The target is a glutaredoxin from the bacterium Umboniibacter, possibly one domain of a longer protein.

Target sequence: MNVTLYSTKSCPHCTAVKKWFRGHGIRYTELRVDQNSRAAKTLARKGLRGVPQVEVGGTFVLPLTYPKLTKACGIK

The binder is a minibinder of 69 residues, and this is its starting sequence: GEEEELDEAFRAFSRALRRAARNPEEGARALRAAFRRVVRRHGRSRPVEILYEFFSGRILRLVRRRRRR

This is the structural model for those sequences.
């Protein structure tokens, strides 16, 4: 399962999502949108406004809610 | 094309954010000027607007922190 978190520095919502991932034993790759032009362009091309954004298996979790994250990550 | 437009926008907006770390209102002015320049050169596009909104939000937070003092 390939989980990618799009984040920035000093982002309380991003911190909460990271904490949620850690609490469920979910490994993830973090891309900092303010430091990574490729990540920023990816979000912009998809019309995704801001962070956090989460991609599971190449599909963005939209809207980004914990119930949808639970389902996307295969957690019961 | 779109790739060149987004690269130019990202570089200019990132530069404005770095300036905002030192002087938030100067950074805000720099961001607006950069956005106008990109739109003048390439026309208005949805991806550039999304990038602008992102960097604008980051800079606005810095402006608010300065004004609270």
């Amino acid at each position: 399962m390939n989980v990618t978190l799009y984040s920035t520095k000093s982002c309380p919502h991003c911190t909460a999502v990271k904490k949620w991932f850690r609490g469920h034993g979910i490994r993830y790759t973090e891309l900092r949108v303010d430091q990574n032009s490729r990540a920023a362009k990816t979000l912009a091309r998809k019309g995704l406004r801001g962070v956090p954004q989460v991609e599971v298996g190449g599909t963005f979790v939209l809207p980004l809610t914990y119930p949808k994250l639970t389902k996307a990550c295969g957690i019961k | 094309g779109e790739e060149e437009e987004l690269d130019e926008a990202f570089r200019a907006f990132s530069r404005a954010l770095r300036r905002a770390a030192r002087n938030p209102e100067e950074g805000a002015r720099a961001l607006r000027a950069a956005f106008r320049r990109v739109v003048r050169r390439h026309g208005r596009s949805r991806p550039v607007e999304i990038l602008y909104e992102f960097f604008s939000g980051r800079i606005l937070r810095l402006v608010r922190r300065r004004r609270r003092r």

Every structure and every binding effect described here was computed, and none was measured in a laboratory.

The first variant changed glutamate 49 to aspartate on the binder's helix 3. Glu49 had no steady contact with the target. Predicted binding was about the same as that of the starting design, which therefore remained the current lead. Asp49 also made no steady target contact, although the hydrogen bond from the binder's Arg61 to the backbone of the target's Ser10 was no longer seen. The edit kept the negative charge and only shortened the side chain, which probably explains why so little changed.

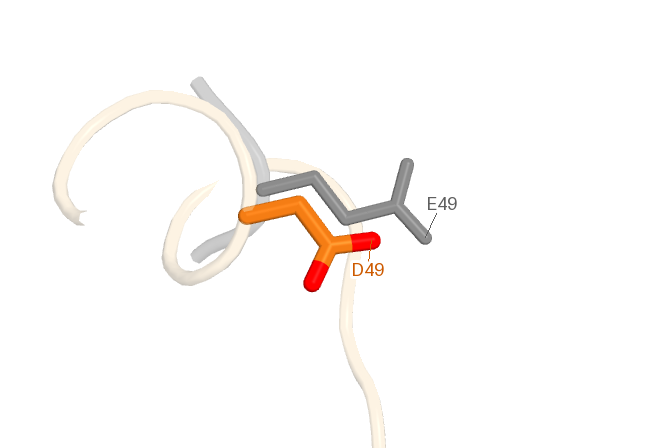
Close-up of glutamate 49 to aspartate, with the old side chain in gray and the new one in orange; any target residues would be blue, but none is close enough to be drawn. Throughout, dashed lines are the polar contacts of just the one model drawn; the text counts only contacts that most of the models share.

The next variant changed glutamate 3 to phenylalanine on helix 1. In the current lead, Glu3 formed salt bridges with two basic target residues, Lys41 and Arg45. The edit was predicted to weaken binding greatly, and the lead stayed as it was. The modelled complex was too uncertain for any new contacts of Phe3 to be trusted. A likely reason is that phenylalanine carries no charge and cannot replace the salt bridges to the lysine and arginine.

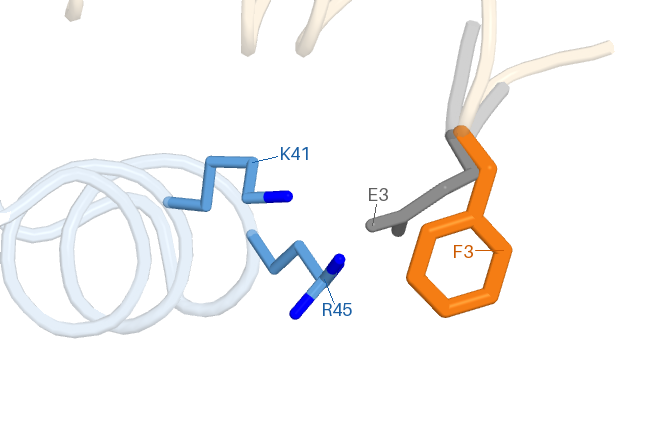
Close-up of glutamate 3 to phenylalanine, with the target's Lys41 and Arg45.

Aspartate 7, one helical turn further along helix 1, was then changed to tryptophan. Asp7 had formed a salt bridge with the target's Lys41. Predicted affinity decreased sharply, so the edit was not kept. Again the model gave no reliable placement from which to read Trp7's contacts. Tryptophan is both much larger than aspartate and uncharged, so the loss of the pairing with Lys41, the added bulk, or both may have been to blame.

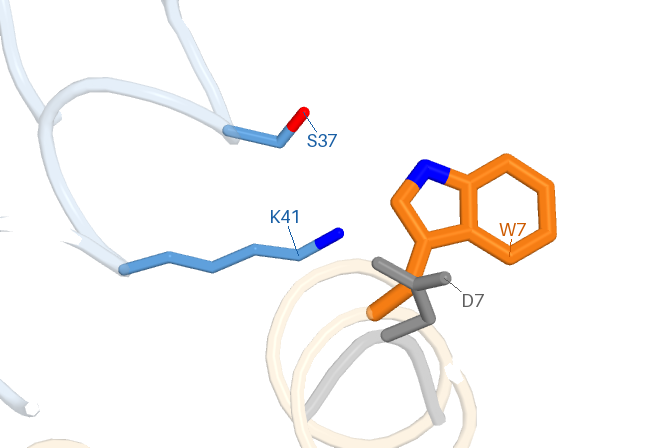
Close-up of aspartate 7 to tryptophan, with the target's Ser37 and Lys41.

On helix 3, glutamate 53 was changed to serine. Glu53 had formed a salt bridge with the target's Arg49. Predicted binding was stronger, and the serine was carried forward in a new current lead. Ser53 made only slight contact with Arg49, so the gain came despite a lost salt bridge. Nearby, the binder's Phe54 shifted away from the target's Thr8 and Asp34 and toward Ala40 and Leu43, while Phe55 now packed against Asp34. One plausible reading is that a smaller side chain at position 53 let its neighbors settle better, and that this outweighed the lost charge pair.

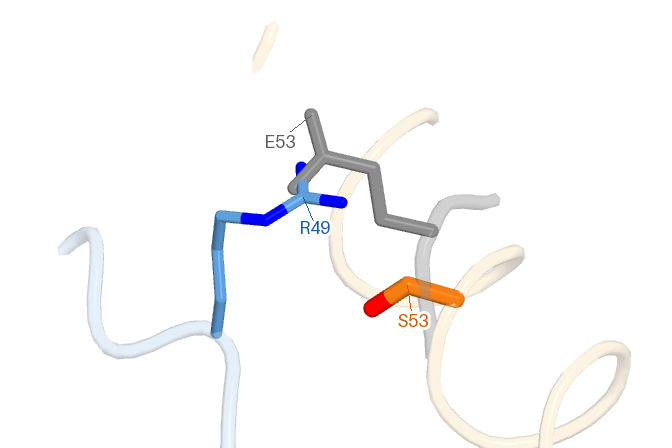
Close-up of glutamate 53 to serine, with the target's Arg49.

Arginine 58, also on helix 3, was next changed to glutamate. In the current lead, Arg58 packed against the target's Thr8 and Lys9 and formed a salt bridge with Asp34. The edit was predicted to boost binding, and Glu58 joined the lead. The new side chain hydrogen-bonded to Thr8 and Ser10, including the backbone of Ser10, and packed against Thr8, Lys9 and Ser10. It also sat near Asp34, which has the same charge and would normally be unfavorable. The new hydrogen bonds may have more than paid for that, though the contacts alone cannot prove it.

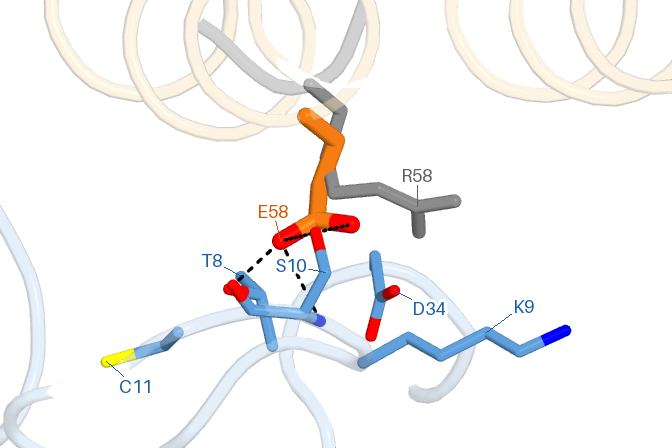
Close-up of arginine 58 to glutamate, with the target's Thr8, Lys9, Ser10, Cys11 and Asp34.

The following variant changed phenylalanine 55 to histidine. Phe55 packed against the target's Asp34, its only listed contact. The edit was predicted to be very harmful, and Phe55 was retained. No trustworthy position for His55 emerged from the model. Histidine is smaller and more polar than phenylalanine, so it may be a poor substitute for the greasy ring, but a single contact with Asp34 does not fully explain so large a loss.

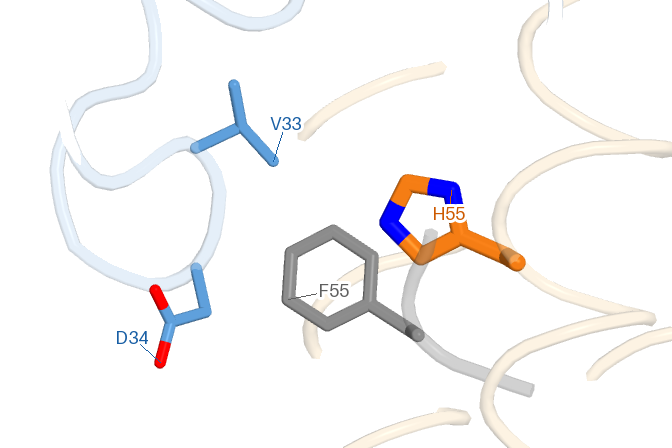
Close-up of phenylalanine 55 to histidine, with the target's Val33 and Asp34.

Proline 47, near the start of helix 3, was changed to tryptophan. The proline had packed against the target's Ala44. Predicted binding was far weaker, and the current lead did not change. Trp47 actually touched more of the target, reaching both Ala44 and Arg45, but the binder's Leu6 lost its packing against Arg45. The bulky ring probably crowded that neighbor, which would make the extra contact a poor bargain.

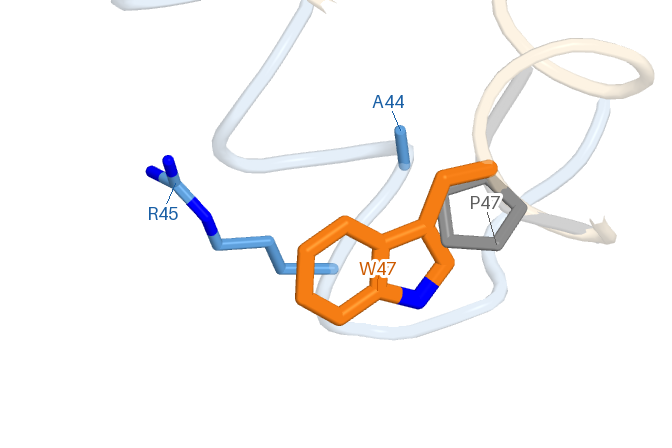
Close-up of proline 47 to tryptophan, with the target's Ala44 and Arg45.

Two edits on helix 3 then came together: phenylalanine 54 to valine and glutamate 58 to tyrosine. Phe54 had packed against the target's Val33, Ala40, Leu43 and Gly50, while Glu58 had supplied the hydrogen bonds to Thr8 and Ser10. As a pair, the edits were predicted to diminish binding, and neither was adopted. Val54 packed only against Arg49, and Tyr58 packed against Thr8, Lys9 and Asp34 without the glutamate's hydrogen bonds. The smaller side chain at 54 and the lost hydrogen bonds at 58 could each have contributed, and this variant cannot separate them.

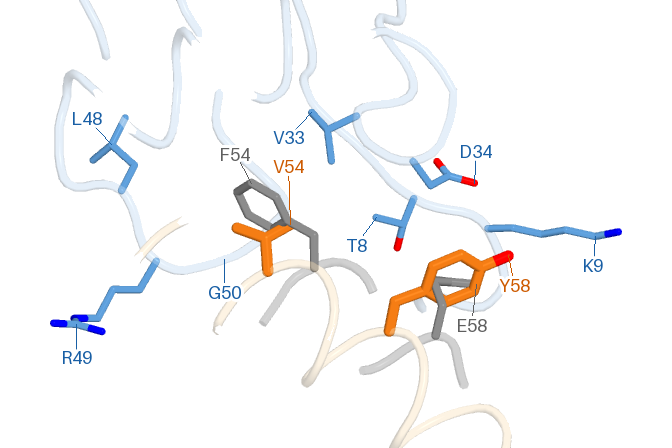
Close-up of phenylalanine 54 to valine and glutamate 58 to tyrosine, with the target's Thr8, Lys9, Val33, Asp34, Leu48, Arg49 and Gly50.

Position 54 was also edited alone, from phenylalanine to glycine. The starting point was the same packing against the target's Val33, Ala40, Leu43 and Gly50. This edit was predicted to weaken binding severely, so Phe54 stayed in the lead. The model offered no dependable view of the altered interface. Glycine has no side chain with which to fill the space or cover the target's nonpolar residues, and it also tends to loosen helices; either effect would be expected to hurt here.

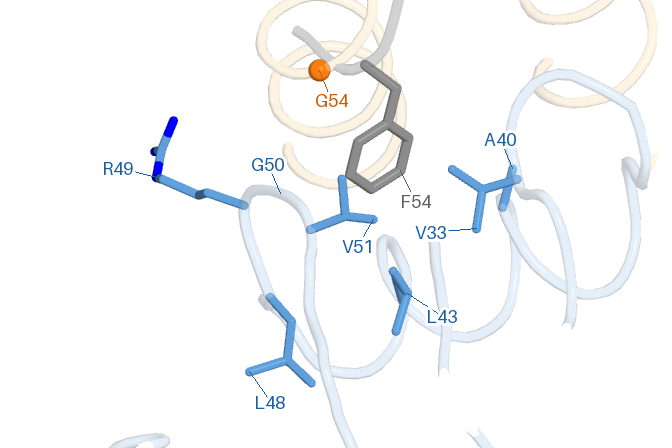
Close-up of phenylalanine 54 to glycine, with the target's Val33, Ala40, Leu43, Leu48, Arg49, Gly50 and Val51.

Back on helix 1, phenylalanine 10 was changed to leucine. Phe10 packed against a run of target residues: Gln35, Asn36, Ser37 and Ala40. Predicted affinity decreased, and the phenylalanine was kept. Leu10 packed against only Ser37 and Lys41, and the binder's Phe54 lost its contact with Ala40. Leucine is also nonpolar, so the likely shortfall was in size and reach rather than in greasiness.

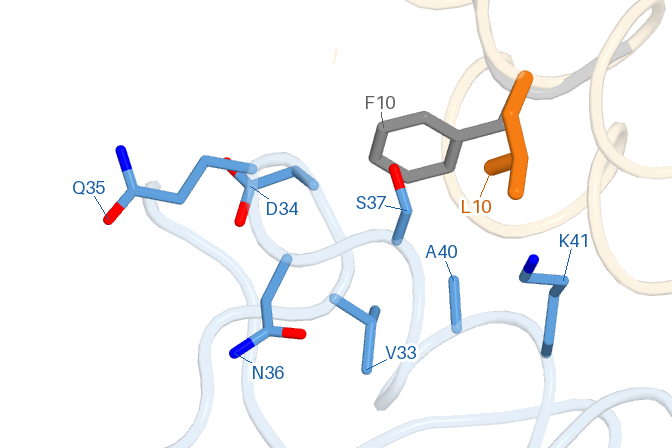
Close-up of phenylalanine 10 to leucine, with the target's Val33, Asp34, Gln35, Asn36, Ser37, Ala40 and Lys41.

Another pair followed on helix 3: phenylalanine 55 to tryptophan and arginine 65 to glutamate. Phe55 packed against the target's Asp34, and Arg65 only grazed Ser10. Together they were predicted to be highly harmful, and the lead went forward without them. Trp55 still packed against Asp34, while Glu65 had no steady target contact. Nearby, Glu58 lost its contacts with Thr8, and Arg61 lost a hydrogen bond to the same residue. The larger ring may have disturbed these neighbors, but the charge reversal at 65 came with it, so the blame cannot be assigned.

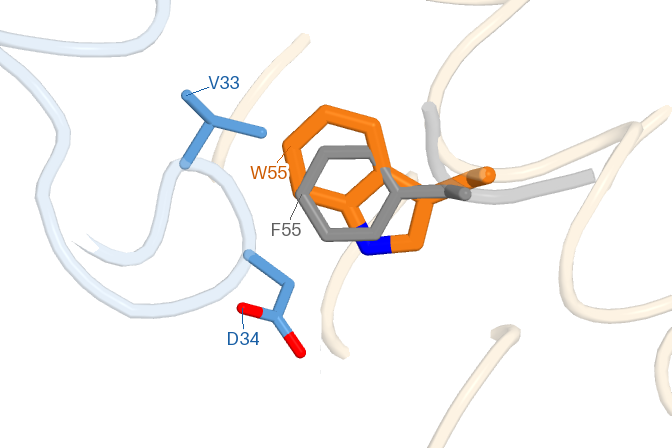
Close-up of phenylalanine 55 to tryptophan, from the variant that also changed arginine 65 to glutamate, with the target's Val33 and Asp34.

Serine 14 on helix 1 was changed to isoleucine. Ser14 lay at the edge of the interface, in only slight contact with the target's Asp34. The edit was predicted to be harmless but no improvement, leaving the current lead in place. Ile14 made light contact with Asp34 and Gln35. A larger nonpolar side chain gained little here, probably because both of these neighbors are polar and neither was firmly engaged.

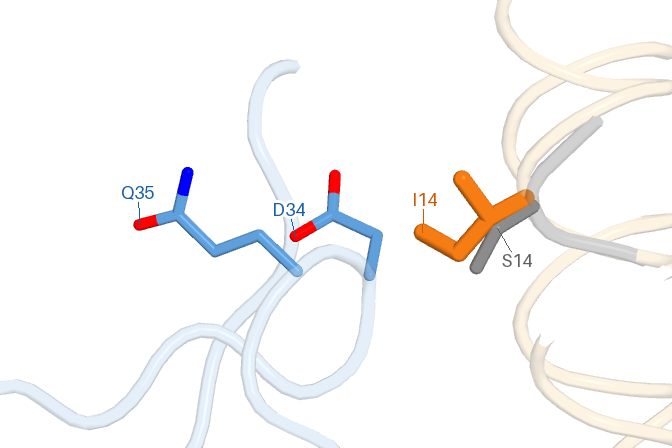
Close-up of serine 14 to isoleucine, with the target's Asp34 and Gln35.

Position 7 came up again, this time with aspartate changed to arginine. The residue at stake was still the salt-bridge partner of the target's Lys41. Predicted binding was much weaker, and Asp7 remained. Arg7 held no steady contact with the target, and elsewhere Phe54 lost Ala40 while Glu58 lost its hydrogen bond to Thr8. Here the chemistry is fairly plain: arginine and lysine are both positive, so an attraction had probably been replaced by repulsion.

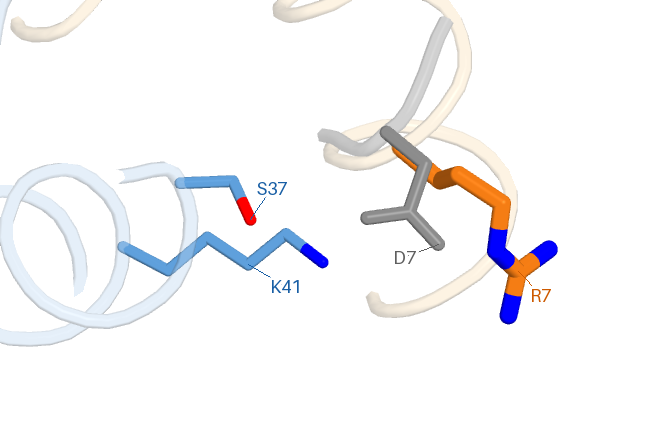
Close-up of aspartate 7 to arginine, with the target's Ser37 and Lys41.

The next variant joined leucine 6 to alanine on helix 1 with glutamate 58 to serine on helix 3. Leu6 packed against the target's Lys41 and Arg45, and Glu58 held its hydrogen bonds to Thr8 and Ser10. The pair was predicted to diminish binding greatly, and both original residues were kept. Ala6 reached only Lys41, and Ser58 made just passing contact with Thr8, Lys9 and Asp34. The binder's Glu3 also lost its salt bridge with Arg45, and Pro47 its packing against Ala44. Both new side chains are shorter and gave up contacts, but their separate costs are unknown.

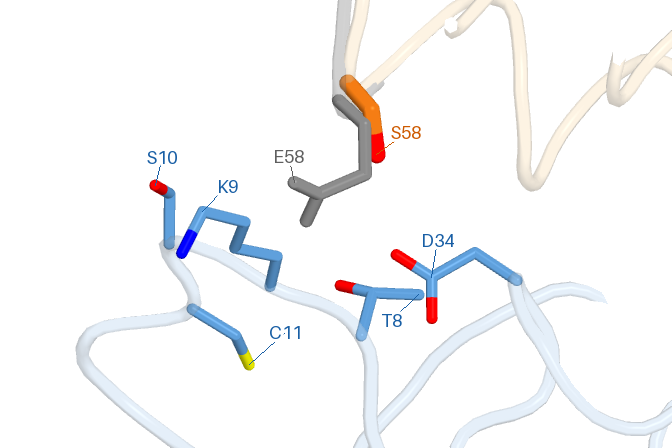
Close-up of glutamate 58 to serine, from the variant that also changed leucine 6 to alanine, with the target's Thr8, Lys9, Ser10, Cys11 and Asp34.

Serine 53, carried in the lead since it replaced glutamate, was changed to tryptophan. It had made slight contact with the target's Arg49 and Gly50. The edit was predicted to be very harmful, and the serine stayed. Trp53 packed against Arg49, a firmer contact than before, yet Phe54 lost its contact with Ala40. The likeliest problem is size, with a large ring pushing on a close-packed part of the interface.

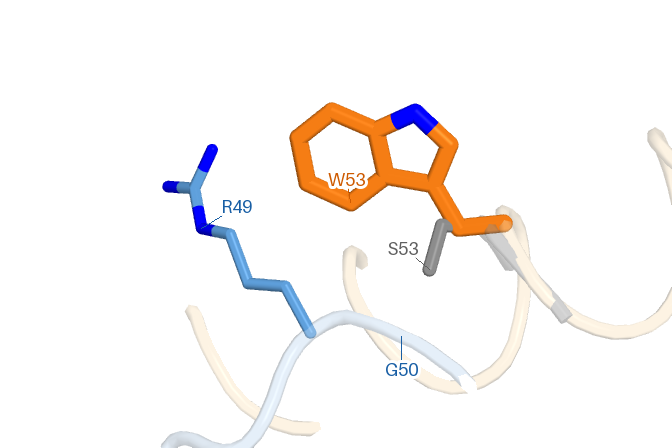
Close-up of serine 53 to tryptophan, with the target's Arg49 and Gly50.

One more pair on helix 3 combined isoleucine 50 to valine with phenylalanine 54 to isoleucine. Ile50 packed against the target's Ala44, Gly47 and Arg49; Phe54 packed against Val33, Ala40, Leu43 and Gly50. Predicted binding was stronger, and both edits entered the lead. Val50 kept its contacts and added Leu48, while Ile54 packed against Leu43 and Arg49. Ser53 now hydrogen-bonded to the backbone of Arg49, and Arg61 packed against Cys11, although Leu51 lost Ala44. Two slimmer nonpolar side chains may have allowed a closer fit, but which edit mattered more is unknown.

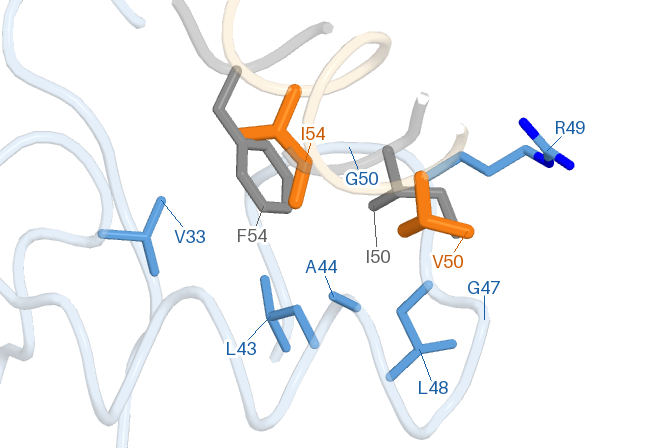
Close-up of isoleucine 50 to valine and phenylalanine 54 to isoleucine, with the target's Val33, Leu43, Ala44, Gly47, Leu48, Arg49 and Gly50.

That last lead was the best design overall, with predicted binding far stronger than that of the starting design. It carries four edits: isoleucine 50 to valine, glutamate 53 to serine, phenylalanine 54 to isoleucine and arginine 58 to glutamate.

Final sequence: GEEEELDEAFRAFSRALRRAARNPEEGARALRAAFRRVVRRHGRSRPVEVLYSIFSGEILRLVRRRRRR

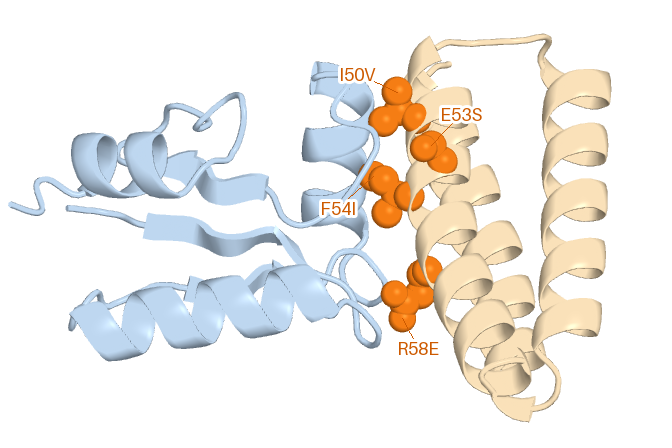
The whole final complex, with the target in pale blue, the binder in pale orange and the side chains that differ from the start as orange spheres.

Taken together, the predictions favor a binder that meets this target with two different helical faces. Helix 1 should be acidic where it faces the target's Lys41 and Arg45. Glu3 and Asp7 form salt bridges there, and replacing either with a large uncharged ring, or Asp7 with a positive charge, was predicted to be very costly. Glu2 also pairs with Arg45, but it was never tested. Among these acids, Leu6 packs against the same two basic residues; shortening it looked unwise, though that evidence came from a paired variant. Phe10 should stay large and aromatic, since leucine covered less of the target and was predicted to bind more weakly.

Helix 3 wants nonpolar side chains of the right size. Valine at 50 and isoleucine at 54 did well together, while glycine at 54 did badly; valine at 54 also lost ground, but alongside a change at 58. Position 55 favors phenylalanine: histidine fared far worse alone, and tryptophan did so in a pair. Bulk is best avoided at 47 and 53, where tryptophan was predicted to be very harmful even though it touched the target. Serine suits 53 better than glutamate did, despite the lost salt bridge.

At position 58, glutamate is favored for its hydrogen bonds to Thr8 and Ser10, even with Asp34 close by. Tyrosine and serine there gave up those bonds and came with weaker predicted binding, each in a paired variant. Positions 14 and 49, at or beyond the edge of the interface, tolerated the single edit tried at each. The broader lesson is that more contact at one residue is not enough: an edit must also leave its neighbors' contacts intact.